The starting design is a 65-residue minibinder that lays its second helix across a largely helical face of a GAF and ANTAR domain-containing protein from Pseudarthrobacter, with its strands and loops reaching the neighbouring surface.

Target sequence: MQSKGLPDFLLGLTLMAASLLGGATPLDCSISVQRGNVLRVLASSNERVRRLEMLQHEVREGPCLVALGGQSHLFVPDLQEKGGLVWLADAVRREGFRSMLAAPIEAGIPVKAALSCYSASPSAFEPPIIEAVQELARSMSHTVQIALGKPRRDVGSEKWSAALKSRAVVDSAVALIISQDGCSRAEAIMVLQRGARTSGRPLLEEAGKVIYGKFPDNT

Starting binder sequence: MKVFRLAPNAYFIRYDSGRTALKIVPRGSPEDRRLAELARDNPPEALTGEDRRAIAYLAYKWILS

Here is the predicted structure of the unmutated complex.
Amino acid sequence: MQSKGLPDFLLGLTLMAASLLGGATPLDCSISVQRGNVLRVLASSNERVRRLEMLQHEVREGPCLVALGGQSHLFVPDLQEKGGLVWLADAVRREGFRSMLAAPIEAGIPVKAALSCYSASPSAFEPPIIEAVQELARSMSHTVQIALGKPRRDVGSEKWSAALKSRAVVDSAVALIISQDGCSRAEAIMVLQRGARTSGRPLLEEAGKVIYGKFPDNT
Amino acid sequence: MKVFRLAPNAYFIRYDSGRTALKIVPRGSPEDRRLAELARDNPPEALTGEDRRAIAYLAYKWILS
Repeated sequence: MQSKGLPDFLLGLTLMAASLLGGATPLDCSISVQRGNVLRVLASSNERVRRLEMLQHEVREGPCLVALGGQSHLFVPDLQEKGGLVWLADAVRREGFRSMLAAPIEAGIPVKAALSCYSASPSAFEPPIIEAVQELARSMSHTVQIALGKPRRDVGSEKWSAALKSRAVVDSAVALIISQDGCSRAEAIMVLQRGARTSGRPLLEEAGKVIYGKFPDNT
Repeated sequence: MKVFRLAPNAYFIRYDSGRTALKIVPRGSPEDRRLAELARDNPPEALTGEDRRAIAYLAYKWILS
């Protein structure tokens, strides 16, 4: 098996996040970062989303840019709605998307980052999904900061890898519970902790079981 | 065998048996180039809901591996 670098780990997280929060209508997600005048797509679950994010970067306009500059999420119920940006409406039609949610990722000054999620359906982001995406954006903060804040790496890749894997699993389970129950982050954590306590499993194993419960065993 | 390119170095593979795999490979590697060629005619829009659920599970396992 190949050793995972942080860019590939972020890609794995993005692929998992898109799938965990997708319902009847699939979601596709991307992580964009900005440092000064340089904008990059760090990871995307889909090339169509990557192209759409890169177009916003090139023209320096669009929901992704708003999220990069802001303190709060931006929900766009219909990217093709009249009165919006014509170039964006044309681009999202070509790529097959209708709605979008962008959430800031705290990446540490001077870096700005955002998690953008797209759906082929208008108004695809119900409040529980919005909260879950925000939780995932919060959970990605540490990983993004490590990926961008340290140009050279620590020699002990196992040290950061184990911590990031544990955090990713627990945070993904929390986000999934939020999306399913429409509860607060604190409530989702309590649900997970209670499950761990009653089952006698470590918190990490309980989180893994919650994530597995999303996917049927019969494939 | 059908290969679908999800991202520059990430591929979903559907075998004739019905089995599936997710491969995240080094960018620009020989395997990356081979898989990209195999994926040339299989647009990601052709992925099914079942394929997307498989991708989710495989990504989860890949993260933990």

All structures and binding outcomes described here come from computation, and none has been measured.

Along the binder's second helix, A59, Y60, W62, I63 and L64 cover a mostly nonpolar patch that includes target F9, G12, L13, L15, M16, V169 and I211. From the binder's strands, L6 and L22 rest on target L15, while A7 and I24 meet target L11. Polar contacts lie around this patch: binder N9 hydrogen-bonds to target D8, binder E45 and R52 form salt bridges with target R48 and D28 respectively, and the binder's terminal S65 hydrogen-bonds to target K4 and K165. Each variant is compared with the baseline, the best design up to that point.

## N9→V

Replacing the binder's loop asparagine with valine, N9→V, is predicted to be severely damaging. In the baseline, N9 hydrogen-bonds to target D8. An amide can donate a hydrogen bond to a carboxylate, whereas valine offers only hydrocarbon, and its branched side chain is also less suited to many tight turns. Either effect could contribute, but the variant cannot be placed reliably on the target, so its contacts are unknown. N9 stays.

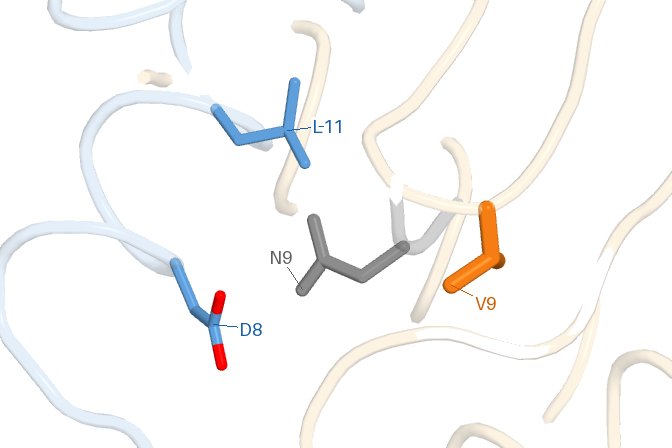
N9→V laid onto the earlier design's pose, with the old side chain in gray, the new one in orange and target D8 and L11 in blue. Here and below, any dashes link polar atoms that lie close in one sampled model; the discussion ignores those that don't recur across predictions.

## R53→K

In the binder's second helix, R53→K is predicted to be tolerated, with no appreciable change. The arginine only grazes target F215, and the lysine settles against that ring. Both residues carry a positive charge at the end of a flexible aliphatic stem, which may explain why they serve about equally well. The closer contact brings no evident benefit, and the baseline keeps R53.

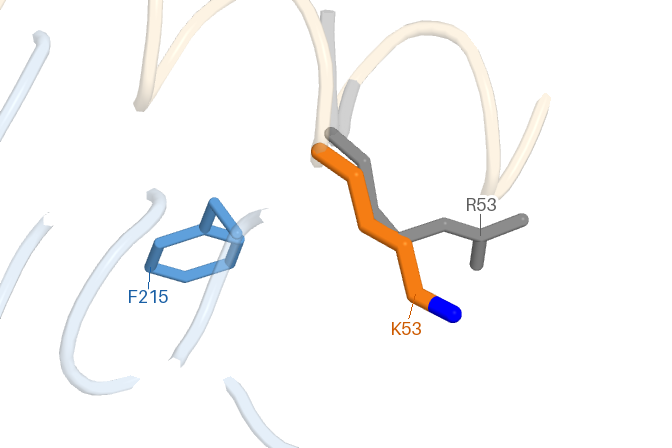
R53→K beside target F215.

## F12→L

The replacement F12→L, in the binder's second strand, is predicted to be tolerated and essentially neutral. Neither the aromatic ring nor the smaller leucine makes a lasting contact with the target. Elsewhere, binder E45 loses its salt bridge with target R48, and binder R52 comes near that same positive residue. These electrostatic changes look unfavorable, yet they produce no net penalty. The variant is not carried forward.

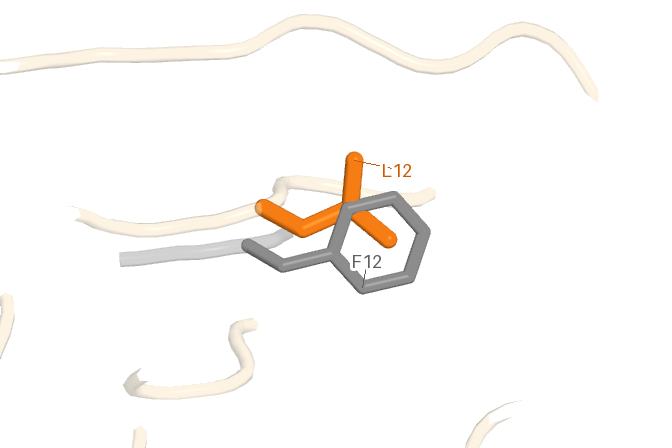
F12→L, with no target residue near enough to be drawn.

## V25→E

A glutamate in the loop after the binder's third strand, V25→E, is predicted to be highly damaging. V25 has no persistent contact with the target, and the variant yields no dependable binding arrangement, so contacts do not explain the result. One possibility is that exchanging a small hydrophobic group for a charge disturbs the binder's own structure. The valine is retained.

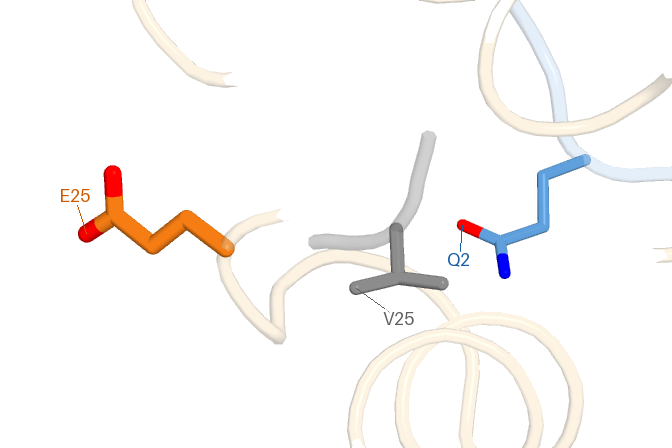
V25→E superimposed on the earlier design's pose, with target Q2.

## I63→E

Near the end of the binder's second helix, I63→E is predicted to be damaging. The isoleucine sits against target F9, G12, L13 and M16, a nonpolar stretch of helix in which the glycine leaves room for an incoming side chain. The variant's placement is too uncertain to assign new contacts. A carboxylate in this spot would presumably have to shed water without finding a compensating partner among those residues. The baseline is unchanged.

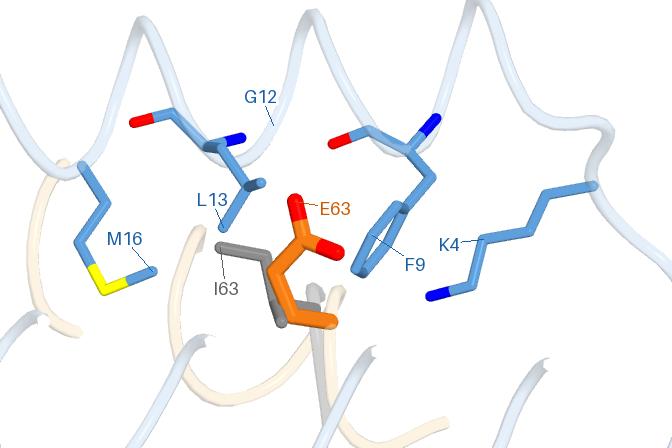
I63→E with target K4, F9, G12, L13 and M16.

## R52→K + Y57→K

Two lysines introduced together in the binder's second helix, R52→K + Y57→K, are predicted to be tolerated, leaving the design about level with the baseline. Binder K52 preserves the contact with target P26 and the salt bridge with target D28. It gives up arginine's hydrogen bond to the backbone of target L27, bonds through its own backbone to target S19, and lies near the like charge of target R48. Binder K57 still rests on target Y212, as the tyrosine did, while adding a hydrogen bond to it and a contact with target F215.

Elsewhere, binder E45 switches its salt bridge from target R48 to R51 and approaches the negative target E95, and binder I55 meets target L15. Gains and losses may cancel, although the separate effects of the replacements cannot be resolved. Neither is kept.

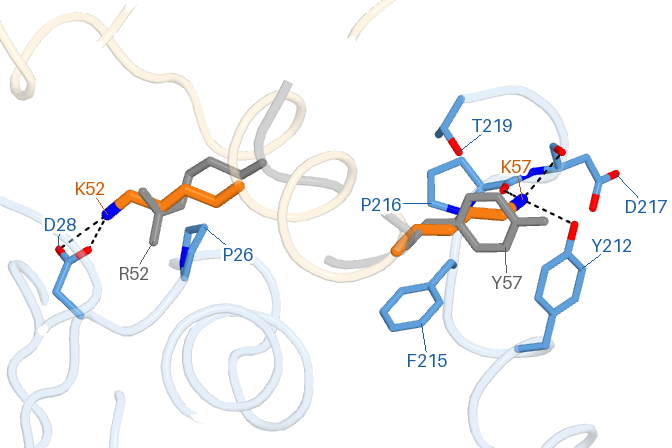
R52→K + Y57→K with nearby target residues, including P26, D28, Y212 and F215.

## P8→N + G49→A

The pair P8→N + G49→A is predicted to be advantageous. In the loop after the binder's first strand, P8 leans on target R50; the new N8 instead makes a backbone hydrogen bond to target E47. Removing proline frees a backbone NH and relaxes the loop's geometry, which could favor such a bond. Binder position 49, in the second helix, has no stable target contact as either glycine or alanine, but alanine generally supports a helix better. Either replacement, or both, could account for the gain, and both enter the new baseline.

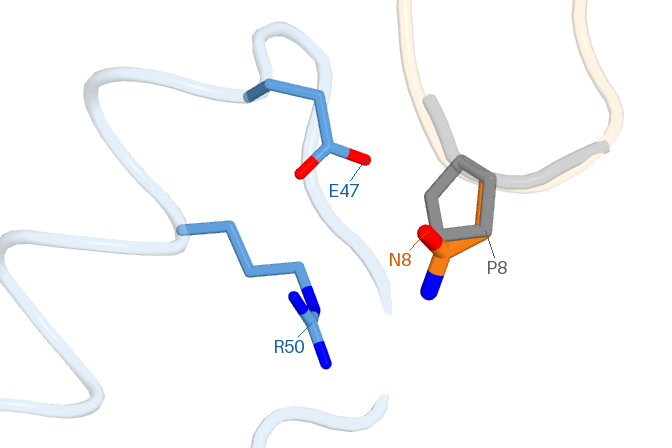
P8→N with target E47 and R50.

## I63→M

Methionine in the binder's second helix, I63→M, is predicted to be damaging. In this baseline, I63 touches target G12, L13 and M16. Methionine keeps those partners and also reaches target F9, while binder Y60 gains a hydrogen bond to the backbone of target G208. The contacts alone would therefore not suggest a loss. Taken with the glutamate result, the outcome suggests that shape matters as well as hydrophobicity: compact, branched isoleucine may fit at less cost than a long, flexible chain. I63 remains.

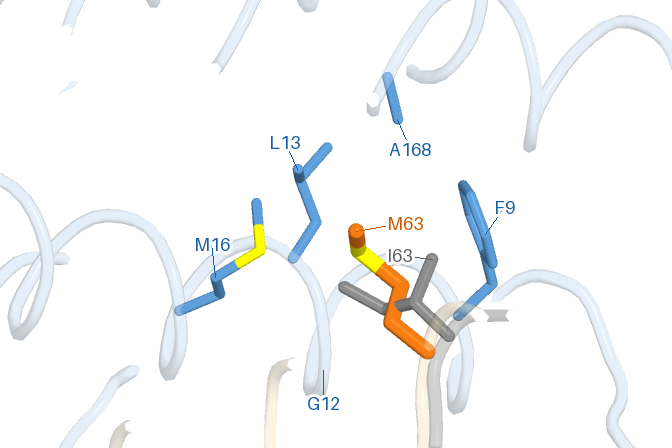
I63→M among target F9, G12, L13, M16 and A168.

## A59→V

Enlarging a residue of the binder's second helix, A59→V, is predicted to be advantageous. Alanine lies against target L15 and M16, and valine retains both while extending to target G12. Because glycine has no side chain, it leaves a shallow hollow on the target helix, which valine's extra methyl groups plausibly help to fill. The gain comes despite the loss of contacts between binder A10 and target L11 and between binder I63 and target L13. V59 joins N8 and A49 in the baseline.

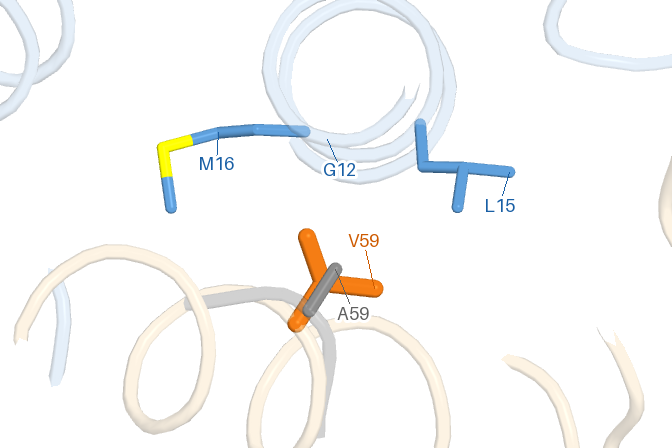
A59→V against target G12, L15 and M16.

## I63→A

Trimming the binder's isoleucine to alanine, I63→A, is predicted to be damaging. Where I63 covers target G12 and M16, A63 touches target K165, and the binder shifts on the target. Binder L64 picks up target L204, but the hydrogen bond from binder N9 to target D8 disappears, as do the contacts of binder A56 with target F215 and binder V59 with target L15. Isoleucine's particular bulk and shape seem to help seat the helix in a way that alanine, methionine and glutamate do not reproduce. The variant is set aside.

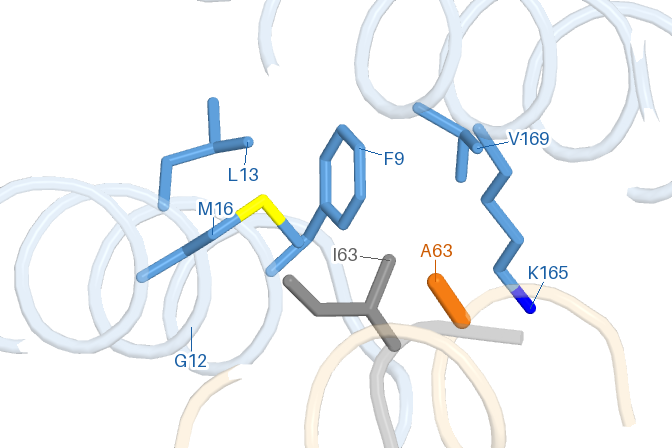
I63→A with target F9, G12, L13, M16, K165 and V169.

## N8→Q

Lengthening the binder's loop amide by one methylene, N8→Q, is predicted to be tolerated, with little difference either way. Both residues hydrogen-bond to target E47 through their backbone, an interaction that need not depend on side-chain length. The baseline continues with N8.

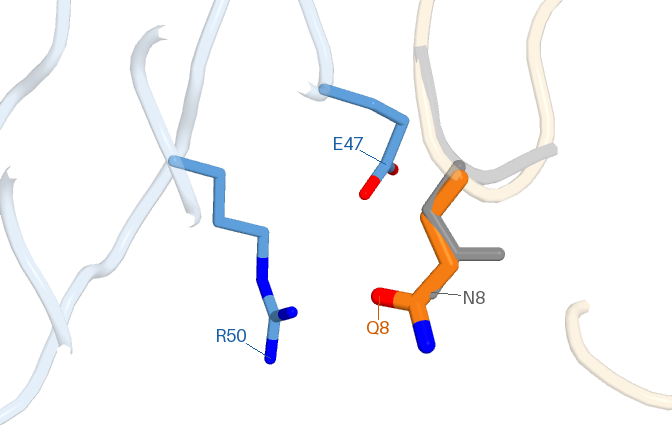
N8→Q near target E47 and R50.

## L6→H

In the binder's first strand, L6→H is predicted to be damaging. Leucine makes a hydrophobic contact with target L15. Histidine stays against L15, hydrogen-bonds to the backbone of target S45 and pairs backbone to backbone with target E47. Further away, binder A10 gains target L11 and binder Y57 gains target F215, while binder R53 loses F215 and binder I63 loses target G12. A polar imidazole is probably a poorer partner for the target's leucine, and the added hydrogen bonds may not repay the cost of partly burying it. L6 is kept.

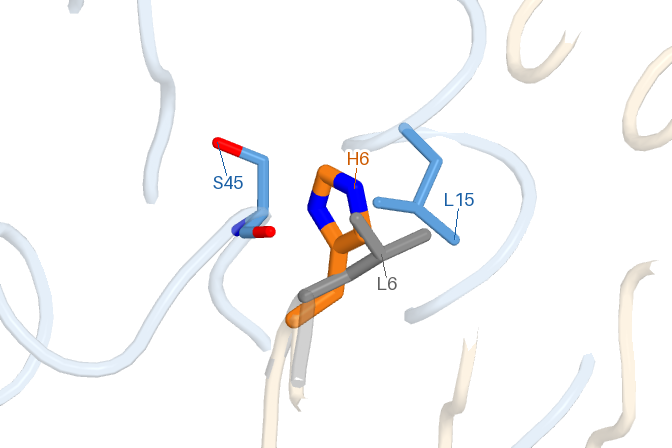
L6→H with target L15 and S45.

## R53→F

An aromatic replacement in the binder's second helix, R53→F, is predicted to be strongly damaging. R53 lies against target F215 in this baseline. Phenylalanine contacts both target K214 and F215, and binder L6 gains a backbone hydrogen bond with target N46, so the contacts offer no clear cause. Since lysine is tolerated in the starting design, this position may prefer a flexible, positively charged residue whose tip can remain in water. The arginine stays.

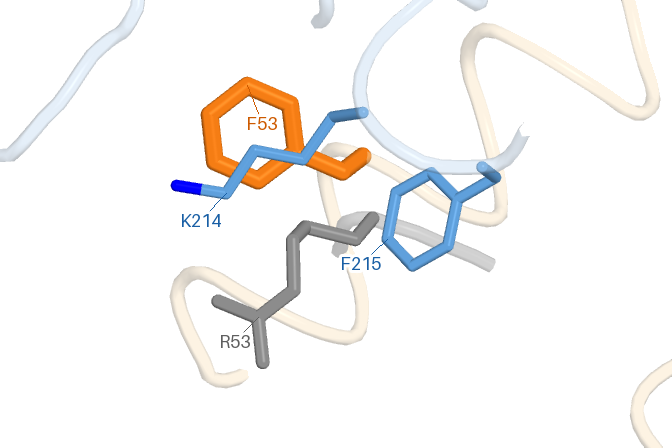
R53→F beside target K214 and F215.

## F12→L on the current baseline

With N8, A49 and V59 now in the binder, F12→L is predicted to be strongly advantageous. Position 12 still makes no sustained contact with the target, and the differences appear elsewhere. Binder A7 meets target L11, and the backbones of binder R52 and R53 hydrogen-bond to target S19. Meanwhile binder N8 loses its bond to target E47, and binder W62 and I63 no longer touch target G12.

The effect is presumably indirect, perhaps through a change in how the binder's strands and helix fit together. The same replacement is neutral in the starting design, so its value depends on the surrounding sequence, though which earlier change enables it is unresolved. L12 is carried forward.

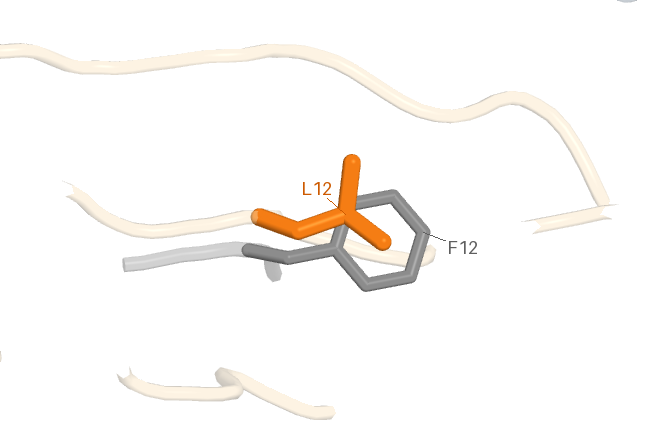
F12→L in the later baseline, with no target residue close enough to show.

## L64→Y

At the end of the binder's second helix, L64→Y is predicted to be tolerated, without a clear gain or loss. Leucine contacts target L204, and the larger tyrosine spreads onto target K165 and V169 as well. Binder N8 recovers its backbone bond to target E47, but binder A7 leaves target L11 and binder Y60 leaves target I211. The site appears to have room for a ring, with the wider coverage perhaps offset by those losses. L64 remains in the baseline.

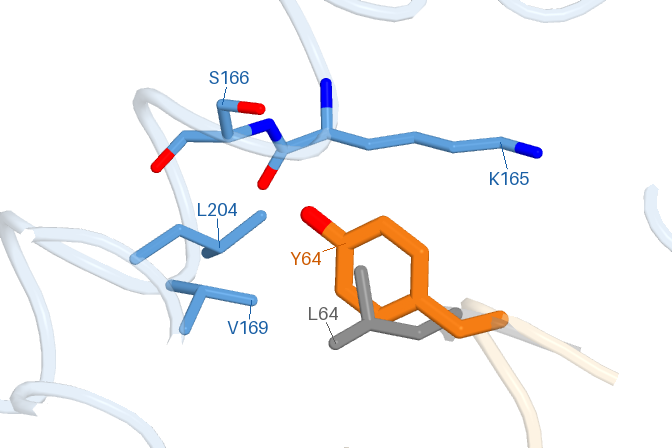
L64→Y with target K165, S166, V169 and L204.

## A56→Q

Midway along the binder's second helix, A56→Q is predicted to be severely damaging. Alanine sits against target L20, with its backbone hydrogen-bonded to target S19. Glutamine keeps the L20 contact and reaches target I211, touching it and hydrogen-bonding to its backbone. However, the backbone bonds from binder positions 52, 53 and 56 to target S19 all vanish, along with the contact between binder R53 and target F215.

Binder N8, W62 and I63 gain contacts with target E47, G12 and M16 respectively, without making up the loss. The longer side chain probably props this part of the helix away from the target, where alanine allows a close approach. A56 is retained.

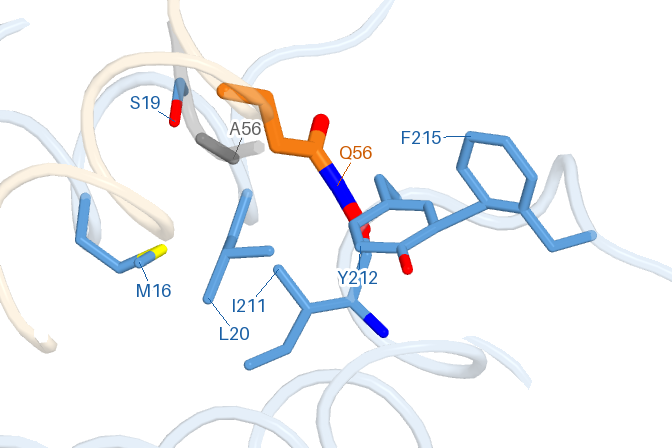
A56→Q among target M16, S19, L20, I211, Y212 and F215.

## The resulting design and the target's preferences

The best design overall carries P8→N + F12→L + G49→A + A59→V. It is predicted to be far better than the starting design, and its interface is modelled with confidence.

Final binder sequence: MKVFRLANNAYLIRYDSGRTALKIVPRGSPEDRRLAELARDNPPEALTAEDRRAIAYLVYKWILS

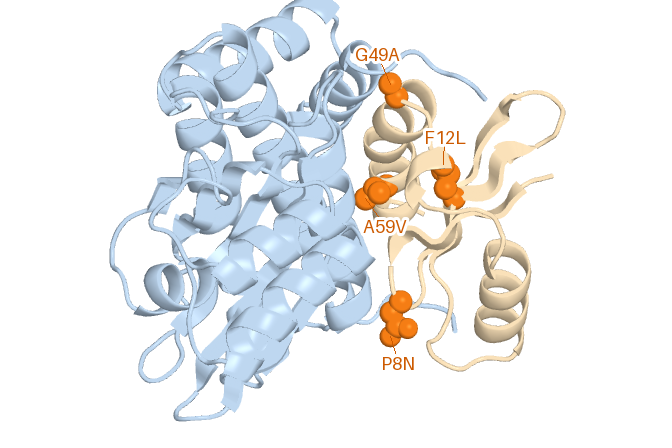
The whole final complex, with the target in pale blue, the binder in pale orange and the side chains that differ from the start as orange spheres.

The predictions favor a binder helix that lies close against the target's nonpolar face, with side chains matched in size to each site. Binder position 56 favors a small alanine beside target S19 and L20, position 59 a valine over target G12 and M16, and position 63 an isoleucine, which ends up against target F9, K165 and V169. The binder's aromatic residues flank these: Y57 on target Y212, Y60 on target V169, G208 and I211, and W62 on target K4, D8 and F9. Y60 and W62 are never varied, so their importance is inferred from contacts alone.

Around this core, the predictions favor a hydrophobic leucine at binder position 6 against target L15, an asparagine at 9 to hydrogen-bond with target D8, and a flexible positive residue at 53. Binder position 8 accepts asparagine or glutamine, and 64 accepts leucine or tyrosine. Away from the interface, valine is preferred to glutamate at binder position 25, and leucine is favored at 12 once the other retained replacements are present.

The changes to avoid in the binder are a long side chain at 56, an aromatic ring at 53, a polar ring at 6, valine at 9, and a charged, smaller or more flexible residue at 63. Several of these add contacts and are still predicted to be damaging, which suggests that a close fit on this target counts for more than reaching additional residues.